# Substitutions in a minibinder against HspQ

The binder covered a surface of the bacterial heat shock protein HspQ built from loops, strands and a stretch of helix. Methionine, phenylalanine and leucine side chains offered nonpolar packing there, alongside acidic residues and backbone groups available for hydrogen bonding.

Target sequence: MSTTKALFAVGQLVHHKMFDYRGVVIDVDSEFHGTEDWYSNMASSKPPKDNPWYHVLVDDSELRTYVAQRNLEPDDSGEPIRHPDVRMHFSGQTDDGYTIRRKDN

Starting binder, 88 residues: NPEVREILELLEEAVKLFEIARKEKSEEALKKLEEAILKIMKRLREYKRVPPRIRRLARILIIFSYQNPAGEQFERKLEEFLKAVAKQ

Predicted structure:
């Protein structure tokens, strides 16, 4: 039985509470999928592994981050995400966030 | 620019705290690092005379360092930041 449901979807704009950056979700894990070494080197708060974790493209950068759900909140600005990989994942932006790129033949 | 100098000094302190936290893996060292990062982020929001390029690079350095357990790429990112500061 799932203990916590994902609050954010692929294409949704999010804001990181601690680092104060905007981004767009490109993937969601229902629980932590990183390595133990990576997790042990994280901040002292140690976010729960049994909650959703998100892959995020960081606005105005070339960075990707892996972020626990509790560190994120919605971004309601509607502003575009300036990241070189956005076009690889999304076809465009709407009022509801970014639209996943369809494979057209 | 005194605001940029303060940001540089705080980043240098954070680098030392990163090294301590990785080597010792203590909860106290990690907490001090988090406090240092939060202070840097607050200063970046408050300071008006930090050039946008320097602000962006400092933010990227902090985020990258936190997400990357290996230290090699951190040193390159820090060097890029220091060069950008020196050019103003």
């Amino acid at each position: 039985m799932s203990t916590t449901k994902a609050l954010f979807a692929v294409g949704q704009l999010v804001h990181h509470k601690m680092f104060d950056y905007r981004g767009v979700v490109i993937d969601v894990d229902s629980e932590f999928h990183g390595t133990e070494d990576w997790y042990s080197n994280m901040a002292s708060s140690k976010p729960p592994k049994d909650n959703p974790w998100y892959h995020v493209l960081v606005d105005d950068s070339e960075l990707r981050t892996y972020v626990a759900q509790r560190n994120l909140e919605p971004d309601d600005s509607g502003e575009p995400i300036r990241h070189p990989d956005v076009r690889m994942h999304f076809s465009g932006q709407t009022d509801d966030g970014y639209t996943i790129r369809r494979k057209d033949n | 620019n005194p605001e940029v100098r303060e940001i540089l000094e705080l980043l240098e302190e954070a680098v030392k705290l990163f090294e301590i936290a990785r080597k010792e893996k203590s909860e106290e060292a990690l907490k001090k690092l988090e406090e240092a990062i939060l202070k840097i982020m607050k200063r970046l929001r408050e300071y008006k005379r930090v050039p946008p390029r320097i602000r962006r690079l400092a933010r990227i350095l902090i985020i990258f360092s936190y997400q990357n357990p290996a230290g090699e790429q951190f040193e390159r990112k820090l060097e890029e930041f220091l060069k950008a500061v020196a050019k103003q």

The binder's second helix lay against target M18, F19, A43 and S44. Its third helix shared F19 and also reached target Y21, W38, D60, S61, L63, T65 and Y66.

Every structure and outcome here reflects a computational prediction of the interface, and none was measured in a laboratory. Each design was made from, and compared with, the best one up to that point, called the parent sequence.

## E34M and R56N

Binder E34, in helix 2, touched target M18 and A43 and hydrogen-bonded to S44, while R56, in helix 3, formed a salt bridge with target D60. Predicted affinity decreased with these substitutions, and the parent sequence stayed. The variant could not be placed reliably, so loss of the charge pair is only a possible cause.

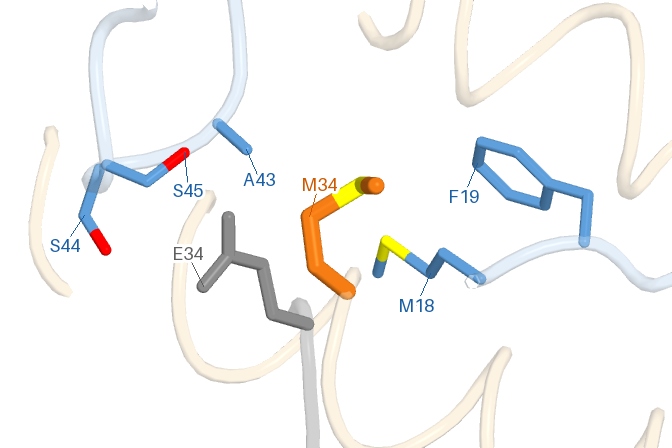
E34M laid onto the parent's pose, with the old side chain gray, the new one orange and target M18, F19, A43, S44 and S45 blue. Only one of the repeated predictions is pictured each time, with dashes for its possible hydrogen bonds; the text counts only contacts that most of the models share.

## M41T and Y66S

Binder M41 (helix 2) and Y66 (helix 3) both rested on target F19, and the tyrosine also touched target A43 and bonded to its backbone. The design came out far ahead in the prediction and became the parent sequence. Both smaller residues still met F19, and new contacts included a salt bridge from binder E27 to target K46. Less bulk may have let the helices settle better, though neither substitution was tested alone.

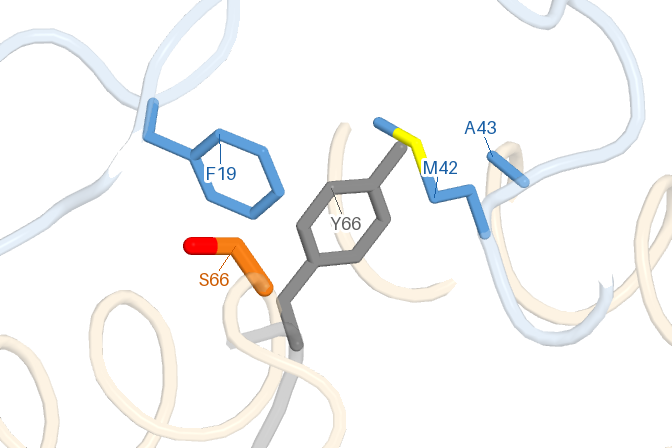
Y66S beside target F19, M42 and A43.

## I60P and N68H

In helix 3, I60 contacted target S61 and L63. The binder's loop residue N68 touched target W38, N41 and M42 and bonded to the W38 backbone. This design scored far below the parent sequence and was dropped. No dependable pose emerged, but proline lacks a backbone amide hydrogen and plausibly disrupted the helix.

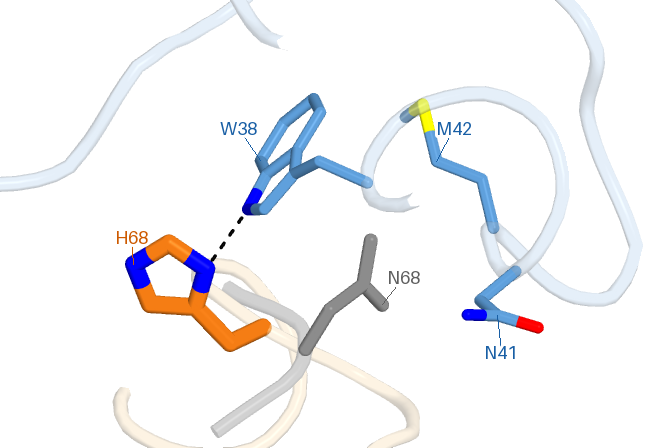
N68H with target W38, N41 and M42.

## I37L and P69I

Binder I37, in helix 2, lay on target F19, whereas P69, in the loop, had no lasting contact. Predicted affinity increased, and both substitutions were carried forward. L37 kept the F19 contact and I69 remained free. Binder L38 now reached F19 too, and L30 met target N41. Improved packing along helix 2 may have outweighed the contacts lost elsewhere.

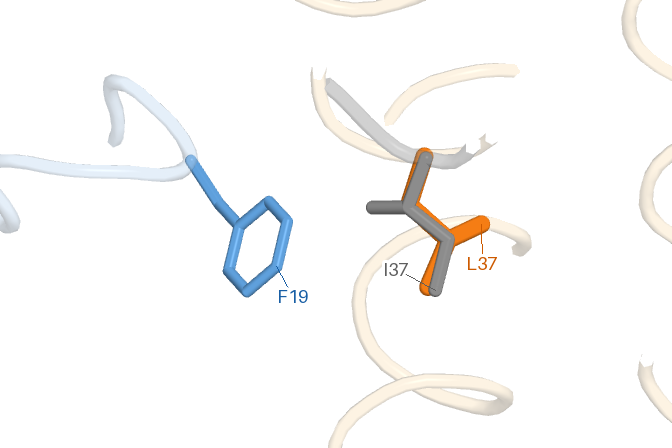
I37L next to target F19.

## I63W and Q67V

On helix 3, I63 sat against target Y21 and L63, while Q67 touched target T65 and hydrogen-bonded to W38 and the Y66 backbone. The variant was expected to be a much weaker binder and was set aside. Its placement was uncertain. Tryptophan may have been too bulky, and valine cannot make glutamine's side-chain hydrogen bonds.

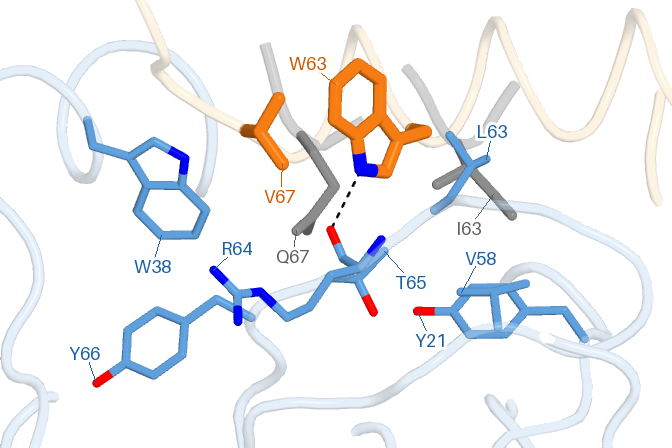
I63W and Q67V among target Y21, W38, L63, T65 and Y66.

## E27K, R45Q and F64M

Binder E27 and R45, in helix 2, formed salt bridges with target K46 and D20 respectively, and F64, in helix 3, leaned on target L63. The design scored above the parent sequence and replaced it. K27 had no stable partner, Q45 touched and hydrogen-bonded to D20, M64 stayed on L63, and binder I60 regained target S61. Flexible methionine may have fitted better, but the contacts do not clearly explain a gain despite the lost salt bridges.

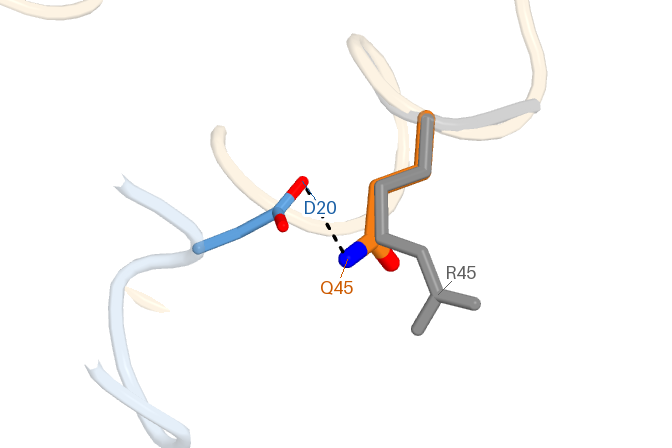
R45Q beside target D20.

## I60L and N68T

Binder I60 lay against target S61 and L63, and N68 only grazed target W38 and N41. Predicted affinity decreased sharply, so neither substitution was kept. L60 held the same partners, and T68 packed against W38 and bonded to the N41 backbone. However, binder Q67 lost its backbone bond to W38 and helix 2 lost some packing, suggesting that the new loop contacts came at their neighbours' expense.

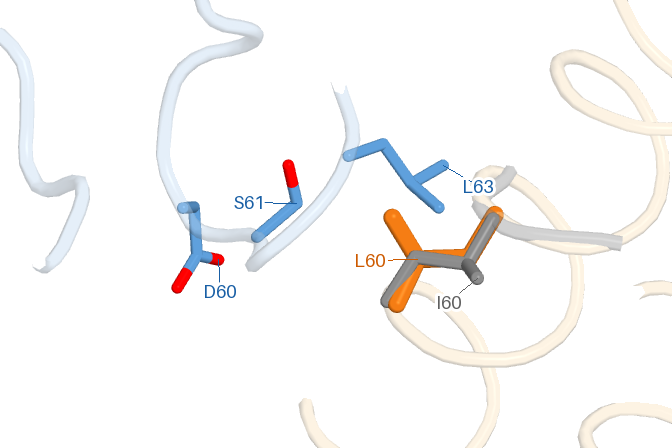
I60L with target D60, S61 and L63.

## L30S and N68G

In helix 2, L30 rested on target N41, which binder N68 also brushed. The prediction was essentially unchanged, and the parent sequence remained. S30 bonded to the N41 backbone, while G68 skimmed target M42. A polar contact may have compensated for lost packing, and the asparagine side chain appeared dispensable.

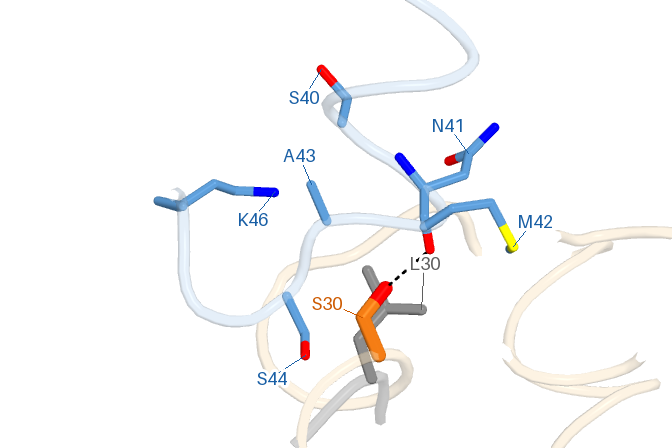
L30S near target S40 through S44 and K46.

## Q45R and L82K

Binder Q45 hydrogen-bonded to target D20, while L82, in helix 4, had no regular target partner. This design scored level with the parent sequence and was not adopted. R45 restored the salt bridge and K82 stayed out of contact. D20 seemed about equally suited to a charged or a neutral hydrogen-bond donor.

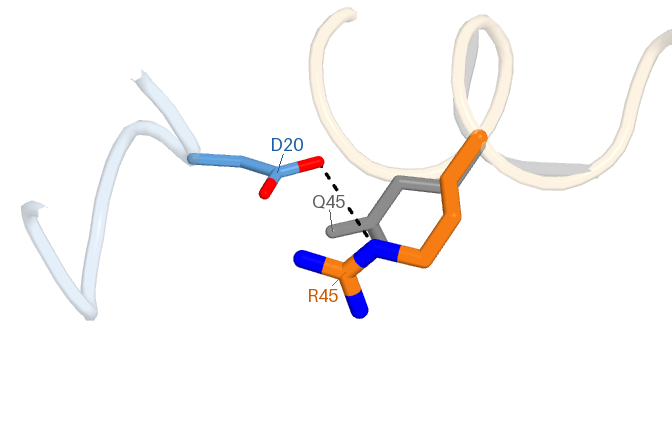
Q45R next to target D20.

## A36L and R49K

Neither binder A36, in helix 2, nor R49, in the following loop, consistently touched the target. Predicted affinity held steady, leaving the parent sequence in place. The replacements made no lasting contacts either, which probably explains the tolerance.

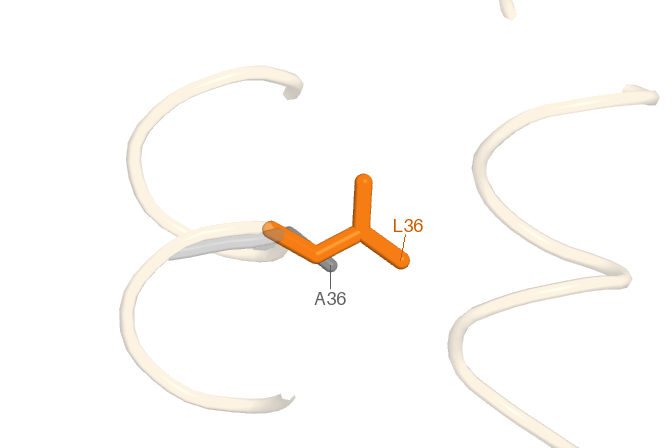
A36L, with no target residue near enough to draw.

## L30P and I62L

Binder L30 contacted target N41, and I62, in helix 3, contacted target F19. The design came out behind in the prediction and was discarded. L62 still met F19, but P30 lost its contact, and binder L37 and L38 came away from the target's M18 and F19 patch. Proline may have distorted helix 2, although an effect of I62L cannot be excluded.

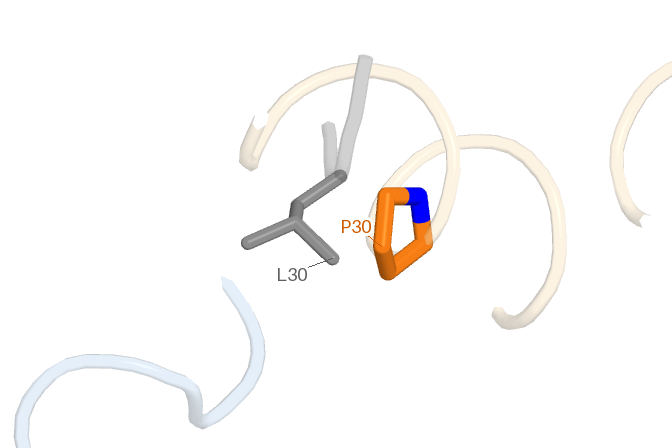
L30P, with the old binder laid onto the new pose and no target residue close enough to show.

## E34H and L38F

Binder E34 touched target A43 and S44 and bonded to the S45 backbone, while L38 covered target M18 and F19. The design scored about the same as the parent sequence, which was retained. H34 kept A43 and bonded to the target's M42 backbone, and F38 kept only M18. This target loop apparently offered more than one workable hydrogen bond.

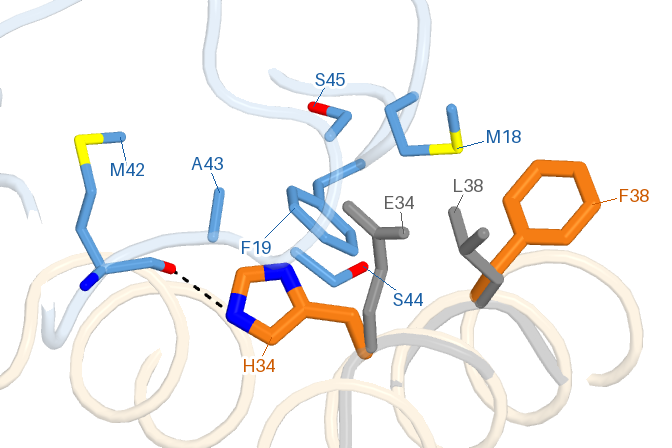
E34H and L38F with target M18, F19 and M42 through S45.

## E34K, R49K and I60N

Binder E34 lay along target A43 to S45, R49 had no steady partner, and I60 sat on target S61 and L63. A large decrease in predicted affinity ruled this design out. The binder shifted, with K34 bonding to the backbones of target N41 and M42, N60 keeping only L63, and K49 still free. Binder L37 and T41 both left target F19. The charge reversal or a polar residue against L63 could be responsible, since R49K had been tolerated earlier.

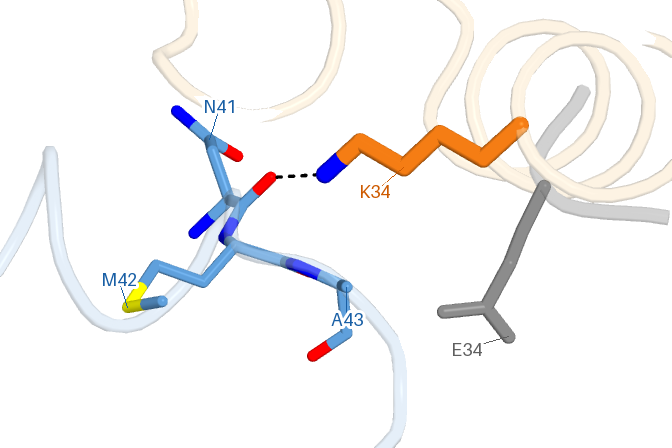
E34K near target N41, M42 and A43, with the old binder laid onto the new pose.

## E34T and I60L

Binder E34 again started on the target's A43 loop, and I60 on target S61 and L63. The variant was expected to bind about as well as the parent sequence, which stayed. T34 touched A43 and S44, L60 kept L63, and binder K25 gained a salt bridge with target D37. Leucine's acceptance here points toward N68T, or the combination, as the problem in the earlier I60L design.

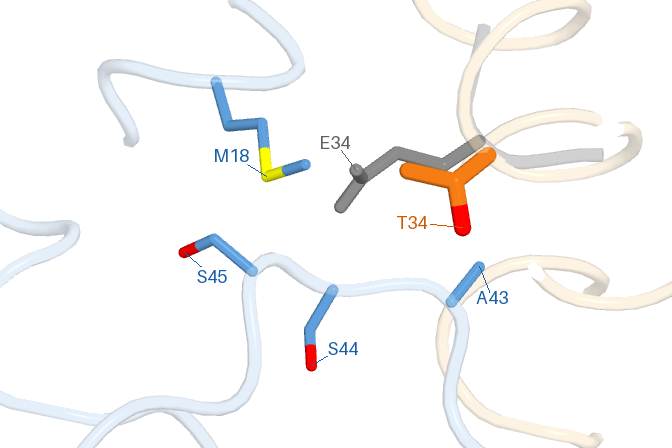
E34T beside target M18, A43, S44 and S45.

## Q45Y and Q67M

Binder Q45 bonded to target D20, and Q67 linked target W38, T65 and Y66. The design came out far behind in the prediction and was not kept. Y45 scarcely reached D20, while M67 touched T65 without the bonds to W38 and Y66. Lost hydrogen bonding at either site probably contributed.

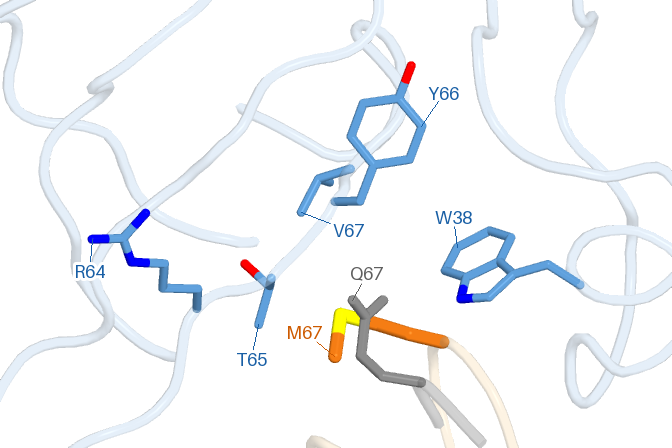
Q67M with target W38 and R64 through V67.

## E34L and M64L

Binder E34 bonded to the target's S45 backbone, and M64 rested on target L63. Predicted affinity hardly moved, and the parent sequence stood. L34 spread across target M18, F19, A43 and S44, while L64 kept L63. Added nonpolar packing may have offset the missing hydrogen bond.

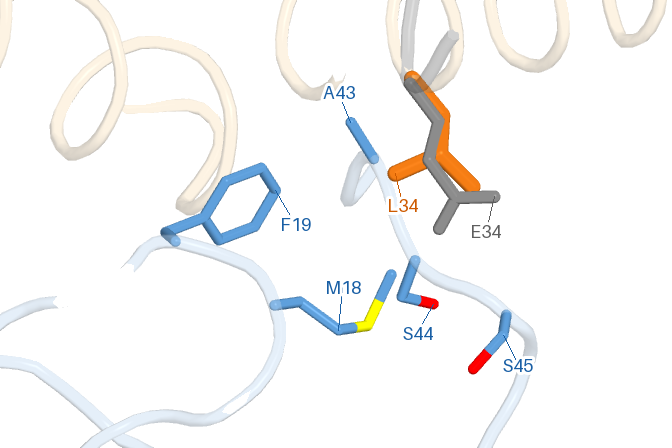
E34L among target M18, F19, A43, S44 and S45.

## I63V and Q67D

Binder I63 contacted target Y21 and L63, while Q67 bonded to target W38 and Y66. This design scored far below the parent sequence and was rejected. V63 kept its partners and added target T65. D67 touched T65 and bonded to Y21 but lost glutamine's bonds, and binder M64 left L63. The shorter, charged aspartate seems a poor match for this site, although valine's smaller size may also have mattered.

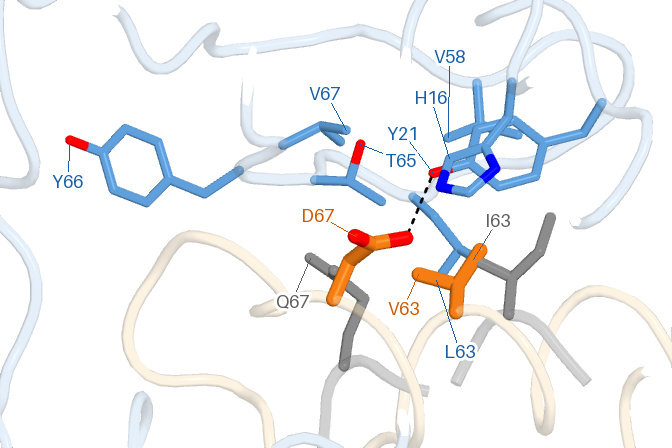
Q67D and I63V near target Y21, L63, T65 and Y66.

## I62F and S65V

In helix 3, I62 lay on target F19 and S65 made glancing contact with target A43. The variant was expected to be a far weaker binder, so the parent sequence was kept. F62 still met F19 and V65 had no stable contact, but the binder moved, and its L30, L37 and L38 each lost packing. The larger ring may have crowded helix 2 away from the target.

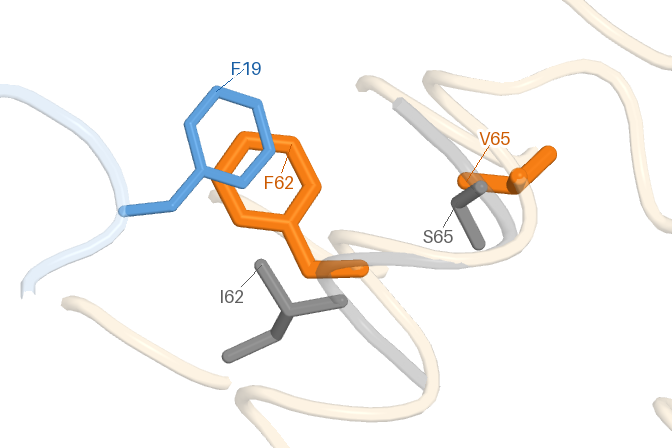
I62F and S65V with target F19.

## What the predictions favor against HspQ

The best design carried E27K, I37L, M41T, R45Q, F64M, Y66S and P69I. It came out far ahead of the start in the prediction, with a confidently modelled interface.

Its sequence: NPEVREILELLEEAVKLFEIARKEKSKEALKKLEEALLKITKRLQEYKRVPPRIRRLARILIIMSSQNIAGEQFERKLEEFLKAVAKQ

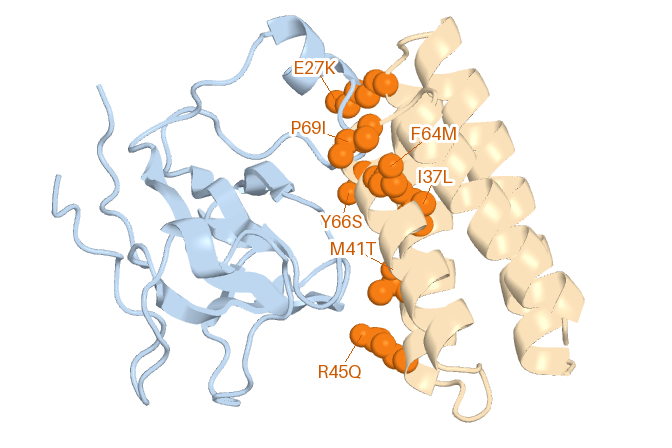
The whole final complex, with the target pale blue, the binder pale orange and side chains that differ from the start as orange spheres.

The predictions favor surrounding target F19 with small or medium side chains: aliphatic L37, L38 and I62, together with compact T41 and S66. Target L63 suits a second nonpolar group, binder I60, I63 and M64, with leucine tolerated at 60 and 64. They also favor glutamine at binder position 67, hydrogen-bonded to target W38 and the Y66 backbone. Every design replacing it fell far behind, though each carried another substitution.

Other binder positions allowed more choice. Position 34 accepted glutamate, histidine, threonine or leucine, position 30 leucine or serine, and position 45 glutamine or arginine opposite target D20. Keeping R56 against target D60 looks prudent.

On the evidence of combined substitutions, the predictions argue against proline in the contacting helices, large aromatics at binder positions 62 and 63, lysine at 34, asparagine at 60, and threonine or histidine at 68. New hydrogen bonds elsewhere did not rescue designs that lost packing around target F19.